Researcher: The target is a bacterial DUF4426 domain-containing protein: MNTSRILCFLFLCMYSKVTPAAQYLDHGEHRIHYTTFSSMIIPPDVAKAHNIVRSEQRVILNLSVLKLDQSIPVLISGHVTNLLNQRFKLTFNEVVESDALYYLAHHQALEHDTLRYDILVKLTTDEAVPIKFLRRYD

The starting antibody Fv is: VH: EVQLVESGGGLVQPGGSLRLSCAASEIKLRFYLMRWVRQAPGKGLEWVSDILGEDIIRYADSVKGRFSISRDNSKNTMYLQMSDLRAEDTAVYYCARIVQYGDDERDVWGQGTTVTVSS VL: DIQMTQSPASLSASVGDRVTISCQASQDIDDYLNWYQHKPGRAPKLLIFDATNLQTGVPSRFSGSGSGTHFTLTISSLQPEDIATYYCLQDDGLPVTFGGGTKVEIK

Computed backbone of the complex, before any changes:
């Protein structure tokens, strides 16, 4: 296995110093991890491999779902809404490394903006979990 | 190169059963949305079923209760078990790995396997 | 069920012509609309995803537009290899549905 790709994913999870610490939500046997961080902390080679533009105004949303401590694929949709009530669709990319699966979305955040995230994670055919949170960008 | 190969098509009588297989190379199916799509003679494309992981399985209304999608990760193969087959199930069946989100990877489709339901 | 209505059902055009195909959804599907090309004896091929995004390796003469309920696929300069049936597909709601298809031929 390629250990450098694992380090890139750990780097994404560990270096969210400009945003709140990573959060999770438990639902039955599932744990949904989510965090946001500046695109500037992503190594350039990782960003290029996943078509992510690195800039000071671009934020990454990272989401992963575990079932019994194993990564599982899910269906995800969501929007982010700014202070002007402008709504932007979150478009996720899948990042698969060995037995890990991450969903990355990116969006812009202007200085002094507050963004409201509305995310829906479909865990099973019949179960969907909403994730809603705010992030302030100063 | 990622490839999908369907097999298991053939001629079957109404009420019969058939199992289609979709074998994948160079990708692990368990992380991707897999789909069956069919085309009856002279008709358009029709979605049949999806599988994502072990817990998200979806069917078209026309096949619910008669078709069952599954995945064997050790063989890296997806299956479509078809039961109570009817004339309207006659079609070319395609399997696909579907790009759900804005990935660089393209959809990967098999070349199809033909199912003919005829008395 | 979300119904997808394509028009026209068929068309003939000359090489170099601009071709436009429309797809109407029975309800708002945001931009969860894909366009496929299907040639007889071949597998379907994704052209456009999420209404407007050109799939890698697809010629730039193909473009998509629209959101909500009305969508278009445009071929800016029709080529002989573009003879095919074109399908829209919505993946916003269940069941997943294709449009009825538009057969494109050269005059």
């Amino acid at each position: 296995m390629n250990t450098s790709r694992i380090l890139c994913f750990l780097f994404l999870c560990m270096y969210s110093k400009v945003t709140p610490a990573a959060q999770y939500l438990d639902h039955g046997e599932h744990r949904i991890h989510y965090t946001t961080f500046s695109s500037m902390i992503i190594p350039p080679d990782v960003a290029k491999a996943h078509n992510i533009v690195r800039s000071e105004q671009r934020v990454i949303l990272n989401l992963s779902v575990l079932k019994l401590d194993q990564s599982i694929p899910v269906l995800i949709s969501g929007h982010v809404t700014n202070l002007l009530n402008q709504r932007f669709k979150l478009t996720f990319n899948e990042v698969v490394e060995s037995d890990a699966l991450y969903y990355l979305a990116h969006h812009q955040a202007l200085e002094h903006d507050t963004l409201r995230y509305d995310i829906l994670v479909k865990l099973t055919t019949d179960e969907a979990v909403p994730i809603k949170f705010l992030r302030r960008y100063d | 190169e990622v490839q999908l190969v369907e097999s298991g098509g053939g001629l079957v009588q109404p009420g019969g059963s058939l199992r289609l297989s979709c074998a994948a190379s160079e990708i692990k199916l368990r992380f991707y949305l897999m789909r069956w799509v069919r085309q009856a003679p002279g008709k358009g494309l029709e979605w049949v079923s999806d599988i994502l992981g072990e817990d998200i399985i979806r069917y078209a209304d026309s096949v619910k209760g008669r078709f069952s999608i599954s995945r064997d990760n050790s063989k890296n193969t997806m299956y479509l078990q078809m039961s109570d087959l009817r004339a309207e199930d006659t079609a070319v069946y395609y399997c696909a790995r579907i790009v759900q989100y804005g990935d660089d990877e393209r959809d990967v489709w098999g070349q199809g396997t033909t199912v003919t339901v005829s008395s | 069920d979300i119904q997808m209505t394509q028009s026209p059902a068929s068309l003939s055009a000359s090489v170099g012509d601009r071709v436009t195909i429309s797809c109407q959804a029975s309800q708002d599907i945001d931009d969860y609309l894909n366009w496929y090309q299907h040639k007889p004896g071949r597998a379907p091929k994704l052209l456009i995803f999420d209404a407007t995004n050109l799939q890698t390796g697809v010629p730039s003469r193909f473009s998509g537009s629209g959101s909500g309920t009305h969508f278009t696929l445009t071929i800016s300069s029709l080529q002989p290899e573009d003879i095919a049936t074109y399908y829209c597909l919505q993946d916003d709601g269940l069941p997943v549905t294709f449009g009825g298809g538009t057969k494109v031929e050269i005059k």

Modeller: Every structure and binding effect discussed here is a computational prediction, not a measurement.

Researcher: Numbering each chain sequentially, what happens with heavy Tyr101His and light Asp50Tyr?

Modeller: Heavy Tyr101, in CDR-H3, hydrogen-bonds to the target's Ile76 backbone and lies against its Phe92, Asn93, Glu94 and Tyr103. Light Asp50 grazes target Lys89. The pair is predicted to be about neutral, so the baseline remains the starting design. The histidine makes only faint contact, while the new tyrosine rests on target Lys89 and Thr91, perhaps offsetting that loss.

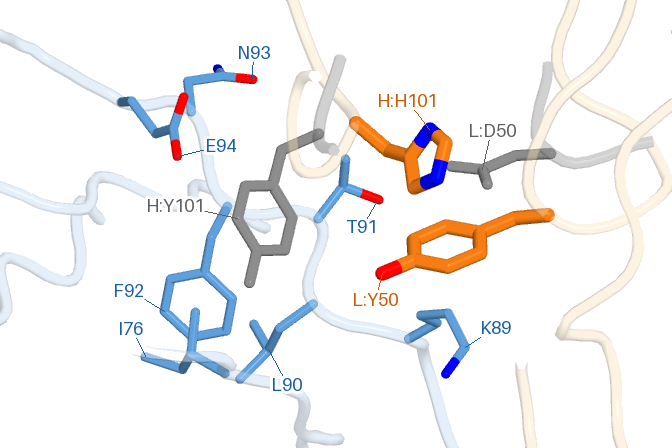
Heavy Tyr101His and light Asp50Tyr near target Ile76 and Lys89 to Glu94, with old side chains gray, new ones orange and target residues blue. Each close-up shows one of several predicted models, with close polar atoms joined by dashes; the text counts only contacts that most of the models share.

Researcher: What about heavy Ile56Met with heavy Asp103Ser?

Modeller: Ile56, in CDR-H2, sits against target Leu75, Leu123 and Thr124, and Asp103 brushes target Asn93. Predicted affinity increases, making this the baseline. Methionine keeps those contacts and adds target Lys122, although heavy Asp55 loses a backbone hydrogen bond to target Thr125. Ser103 still only brushes the target. A longer, flexible nonpolar side chain may fit better at 56, but neither swap is isolated.

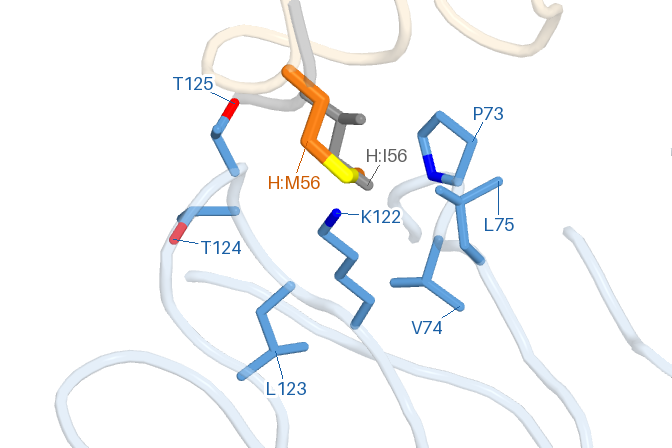
Heavy Ile56Met beside target Leu75 and Lys122 to Thr125.

Researcher: And heavy Gly53Tyr, Asp55Asn and Gly102Pro, plus light Tyr32Gly?

Modeller: Heavy Gly53 skims target Pro73, heavy Asp55 contacts target Thr124, and heavy Gly102 shares a backbone hydrogen bond with target Phe92. Light Tyr32 leans on target Lys89. This candidate is a poorer predicted binder. Tyr53 gains packing against target Ile72 and Pro73, and Asn55 keeps its contact, but light Gly32 has no stable partner. Pro102 meets target Thr91 and loses the hydrogen bond, plausibly because proline has no backbone NH.

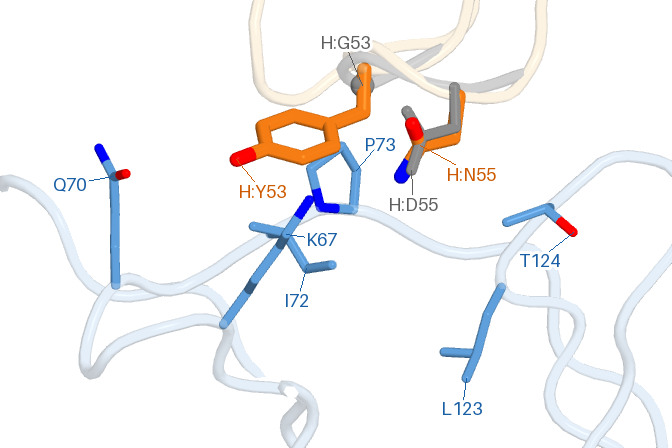
Heavy Asp55Asn and Gly53Tyr near target Lys67, Ile72, Pro73 and Thr124.

Researcher: How does heavy Met56Thr fare alone?

Modeller: Met56 spans target Leu75 and Lys122 to Thr124. The swap is predicted to weaken binding. Threonine only grazes target Thr124 and Thr125, and is probably too short and polar to cover the patch.

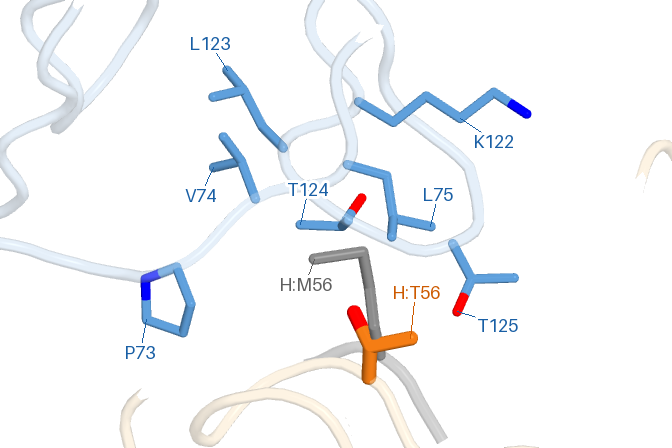
Heavy Met56Thr beside target Leu75 and Lys122 to Thr125.

Researcher: Take heavy Tyr32Trp, Leu52Asn and Asp55Ser with light Asp31Gly.

Modeller: Heavy Tyr32 rests on target Val96, heavy Leu52 on target Pro73, Val74 and Leu75, and heavy Asp55 on target Thr124. Light Asp31 forms a salt bridge with target Lys89. Predicted affinity decreases sharply. Trp32 adds target Glu94, but Asn52 retains only target Pro73, Ser55 makes glancing contacts, and Gly31 offers the lysine just a backbone hydrogen bond. Losing nonpolar packing and a charge pair together is the likely cost.

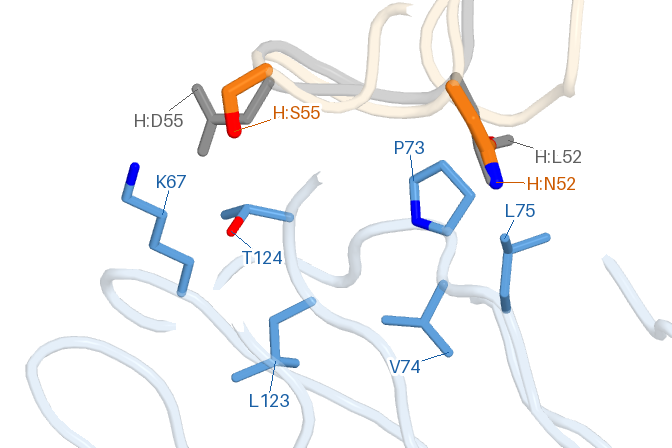
Heavy Leu52Asn and Asp55Ser near target Lys67, Pro73 to Leu75, and Thr124.

Researcher: What do heavy Met56Glu and light Asp30Trp do?

Modeller: Met56 covers the target's Leu75 patch, while light Asp30 hardly reaches target Lys89. Together the swaps are predicted to be strongly deleterious. The complex cannot be modelled reliably, so there are no new contacts to interpret. A charge beside target leucines may be costly, but the bulky tryptophan could also be responsible.

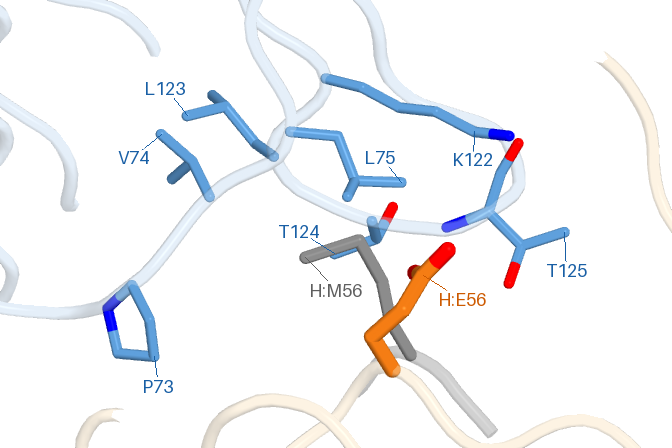
Heavy Met56Glu with target Leu75 and Lys122 to Thr125.

Researcher: Consider heavy Met56Arg, Val99Thr, Ser103Asp and Glu105Asp.

Modeller: Beside Met56's packing, the others contribute little: Ser103 brushes target Asn93, and Val99 and Glu105 have no lasting contact. This is a poorer predicted binder. Arginine keeps target Leu75 and Thr124 but loses Lys122 and Leu123, and the other new residues touch faintly at most. Light Tyr32 and Asp92 gain hydrogen bonds, apparently without compensating. Length alone may not suffice at 56.

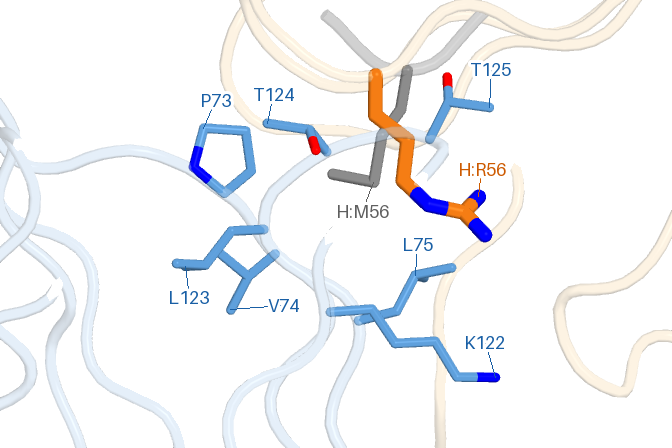
Heavy Met56Arg beside target Leu75 and Lys122 to Thr125.

Researcher: And heavy Tyr32Met with heavy Met56Gln?

Modeller: Heavy Tyr32 contacts target Val96, and Met56 the patch around target Leu75. Predicted affinity decreases. Met32 merely skims target Glu94. Gln56 hydrogen-bonds to the target's Lys122 and Leu123 backbone but leaves Leu75, and heavy Lys28 loses its salt bridge to target Asp99. The new polar bonds seem not to repay these losses.

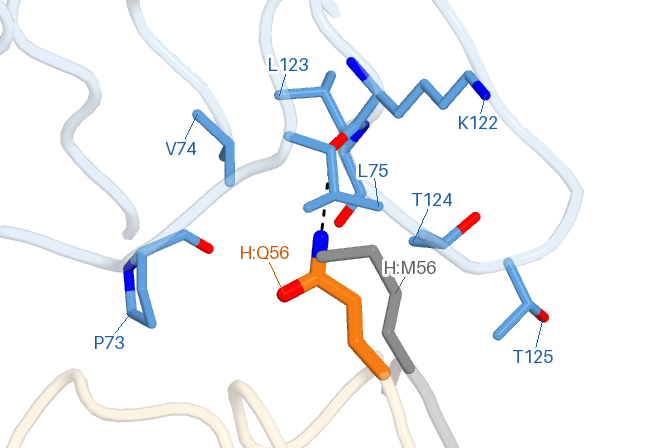
Heavy Met56Gln beside target Leu75 and Lys122 to Thr125.

Researcher: What comes of heavy Phe31Gly and Ser103Gly?

Modeller: Phe31, in CDR-H1, nestles against target Val96, Asp99 and Leu101, while Ser103 grazes target Asn93. The pair is predicted to weaken binding. Both glycines touch only lightly, and heavy Lys28 and Arg30 lose their salt bridges to target Asp99. The ring probably both covers nonpolar surface and positions its loop.

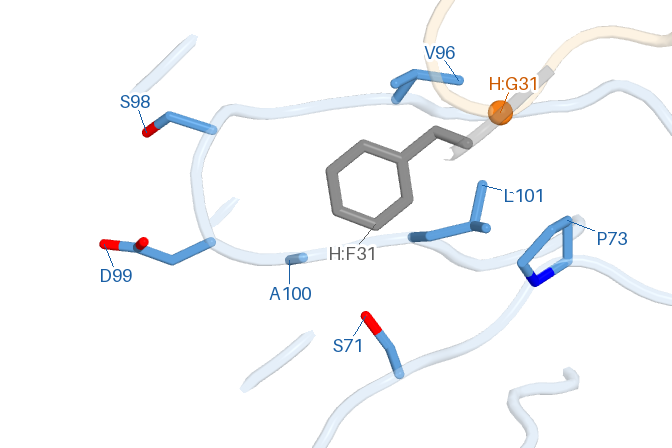
Heavy Phe31Gly near target Val96, Asp99 and Leu101.

Researcher: How about heavy Leu52Gly with light Tyr32Ser?

Modeller: Heavy Leu52 lies along target Pro73 to Leu75, and light Tyr32 against target Lys89. The prediction is deleterious. Gly52 keeps a trace of contact with target Pro73, and Ser32 has no stable partner. As with asparagine at 52, lost hydrophobic cover may matter, though neither swap appears alone.

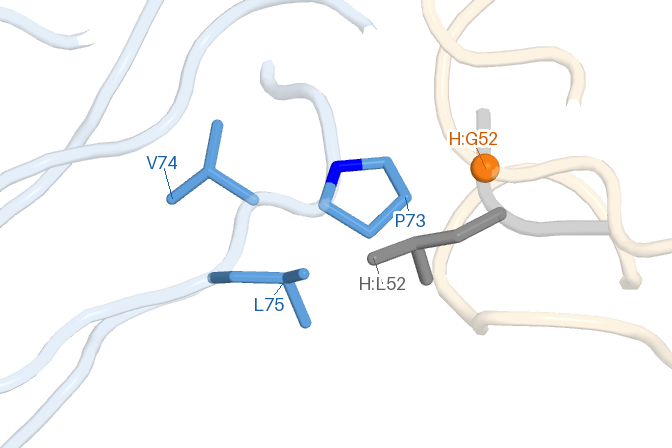
Heavy Leu52Gly beside target Pro73, Val74 and Leu75.

Researcher: Suppose heavy Met56Arg, Val99Thr and Ser103Asp come with light Gln55Glu.

Modeller: Met56 has its usual patch, Ser103 brushes target Asn93, and heavy Val99 and light Gln55 make no consistent contact. Predicted affinity decreases. Arg56 hydrogen-bonds to the target's Thr124 backbone and Thr99 to target Glu94, while Asp103 and light Glu55 stay unengaged. Arginine again gives up target Lys122 and Leu123, which may outweigh those bonds.

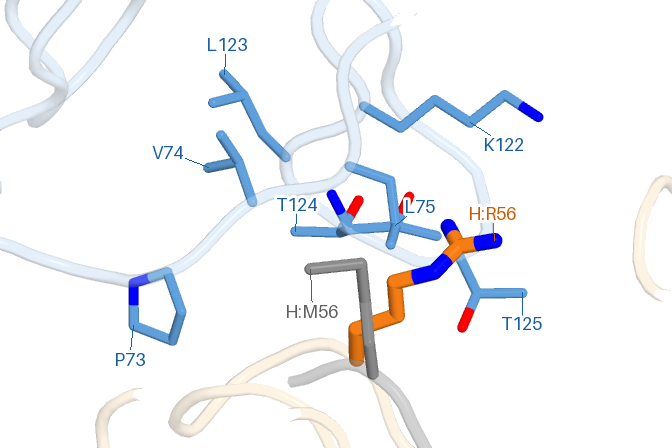
Heavy Met56Arg near target Leu75, Leu123 and Thr124.

Researcher: What about heavy Met56Thr with heavy Tyr101Trp?

Modeller: Met56 packs as before, and Tyr101 contacts target Phe92, Asn93 and Tyr103 while bonding to the target's Ile76 backbone. The candidate is a poorer predicted binder. Thr56 makes a hydrogen bond to the target's Leu123 backbone, and Trp101 packs only against target Ile76. Threonine is already unfavorable alone, so tryptophan's share is unclear.

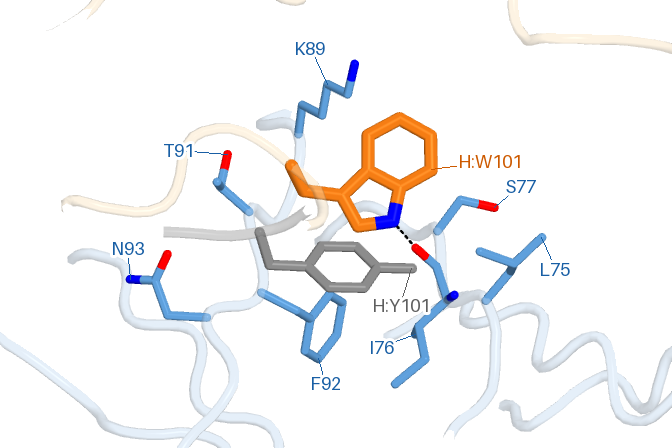
Heavy Tyr101Trp near target Ile76, Phe92 and Asn93.

Researcher: And heavy Arg58His by itself?

Modeller: Arg58, in CDR-H2, has no persistent target contact. The swap is predicted to be beneficial and joins the baseline. Histidine just reaches target Thr125. Heavy Gln100 and Tyr101 gain backbone hydrogen bonds with target Glu94, while Met56 loses target Lys122. The benefit may be indirect, since histidine's own contact explains little.

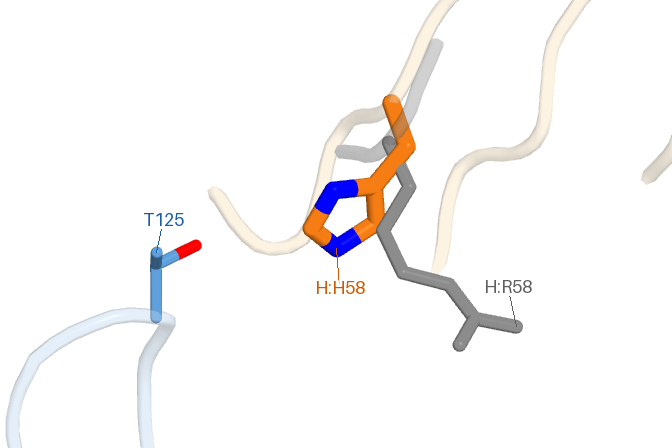
Heavy Arg58His beside target Thr125.

Researcher: What happens with heavy Val99Gly, Tyr101Ser and Asp104Arg, plus light Tyr32Arg?

Modeller: Heavy Tyr101 now contacts target Ile76, Phe92 to Glu94, and Tyr103. Heavy Val99 and Asp104 graze target Glu94 and Asn51 respectively, and light Tyr32 hydrogen-bonds to target Lys89. The set is predicted to strengthen binding and becomes the baseline. Yet the new heavy residues touch only faintly, and light Arg32 has no stable partner. Elsewhere, heavy His58 hydrogen-bonds to target Thr125, heavy Tyr32 meets target Glu94, and Met56 trades target Leu75 for Lys122. Smaller residues may let CDR-H3 settle differently, but the contacts don't clearly explain the gain.

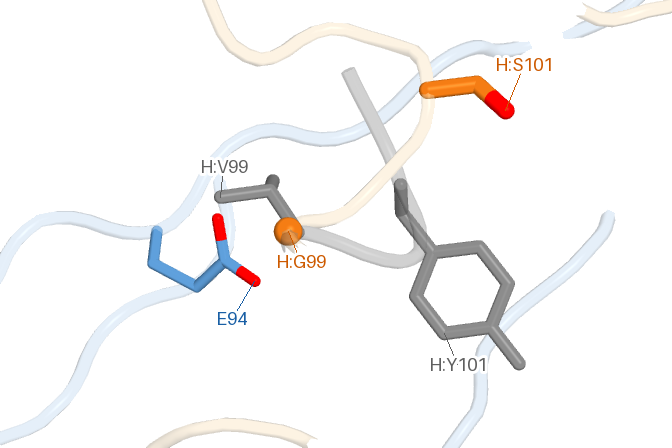
Heavy Tyr101Ser and Val99Gly near target Glu94, with the old binder laid onto the new pose.

Researcher: Which design is best overall?

Modeller: That candidate, a far better predicted binder than the start, with a confidently modelled interface. It carries heavy Ile56Met, Arg58His, Val99Gly, Tyr101Ser, Asp103Ser and Asp104Arg, plus light Tyr32Arg: VH: EVQLVESGGGLVQPGGSLRLSCAASEIKLRFYLMRWVRQAPGKGLEWVSDILGEDMIHYADSVKGRFSISRDNSKNTMYLQMSDLRAEDTAVYYCARIGQSGSRERDVWGQGTTVTVSS VL: DIQMTQSPASLSASVGDRVTISCQASQDIDDRLNWYQHKPGRAPKLLIFDATNLQTGVPSRFSGSGSGTHFTLTISSLQPEDIATYYCLQDDGLPVTFGGGTKVEIK

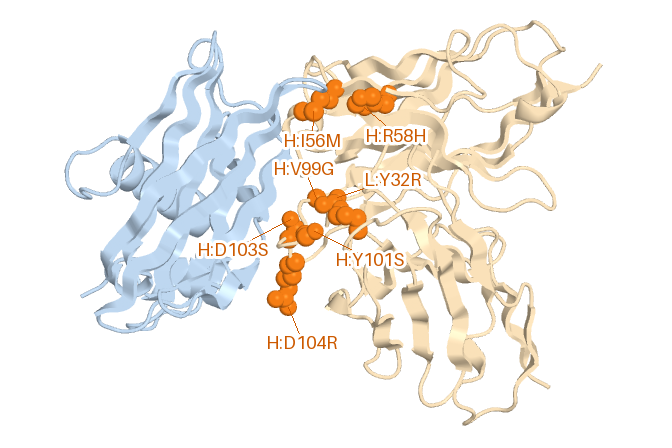
The final complex, with the target pale blue, the binder pale orange and changed side chains as orange spheres.

Researcher: So what does this target want?

Modeller: The predictions favor hydrophobic side chains at heavy 31 and 52: phenylalanine over target Val96 and Leu101, and leucine along target Pro73 to Leu75. Heavy 56 favors a long nonpolar methionine near target Lys122 and Thr124, and heavy 58 a histidine beside target Thr125. Charge pairs flank these contacts, with heavy Lys28 and Arg30 facing target Asp99, and light Asp31 and Asp50 facing target Lys89. In CDR-H3, heavy Gln100, Gly102 and Ser103 supply hydrogen bonds to target Val74, Phe92 and Glu94, and heavy 101 need not be aromatic.

The predictions argue against polar or charged residues at heavy 56, shrinking heavy 31 or 52, proline at heavy 102 and removing the charge at light 31. Of these, only threonine at 56 is seen alone, so the rest are inferences from combined swaps.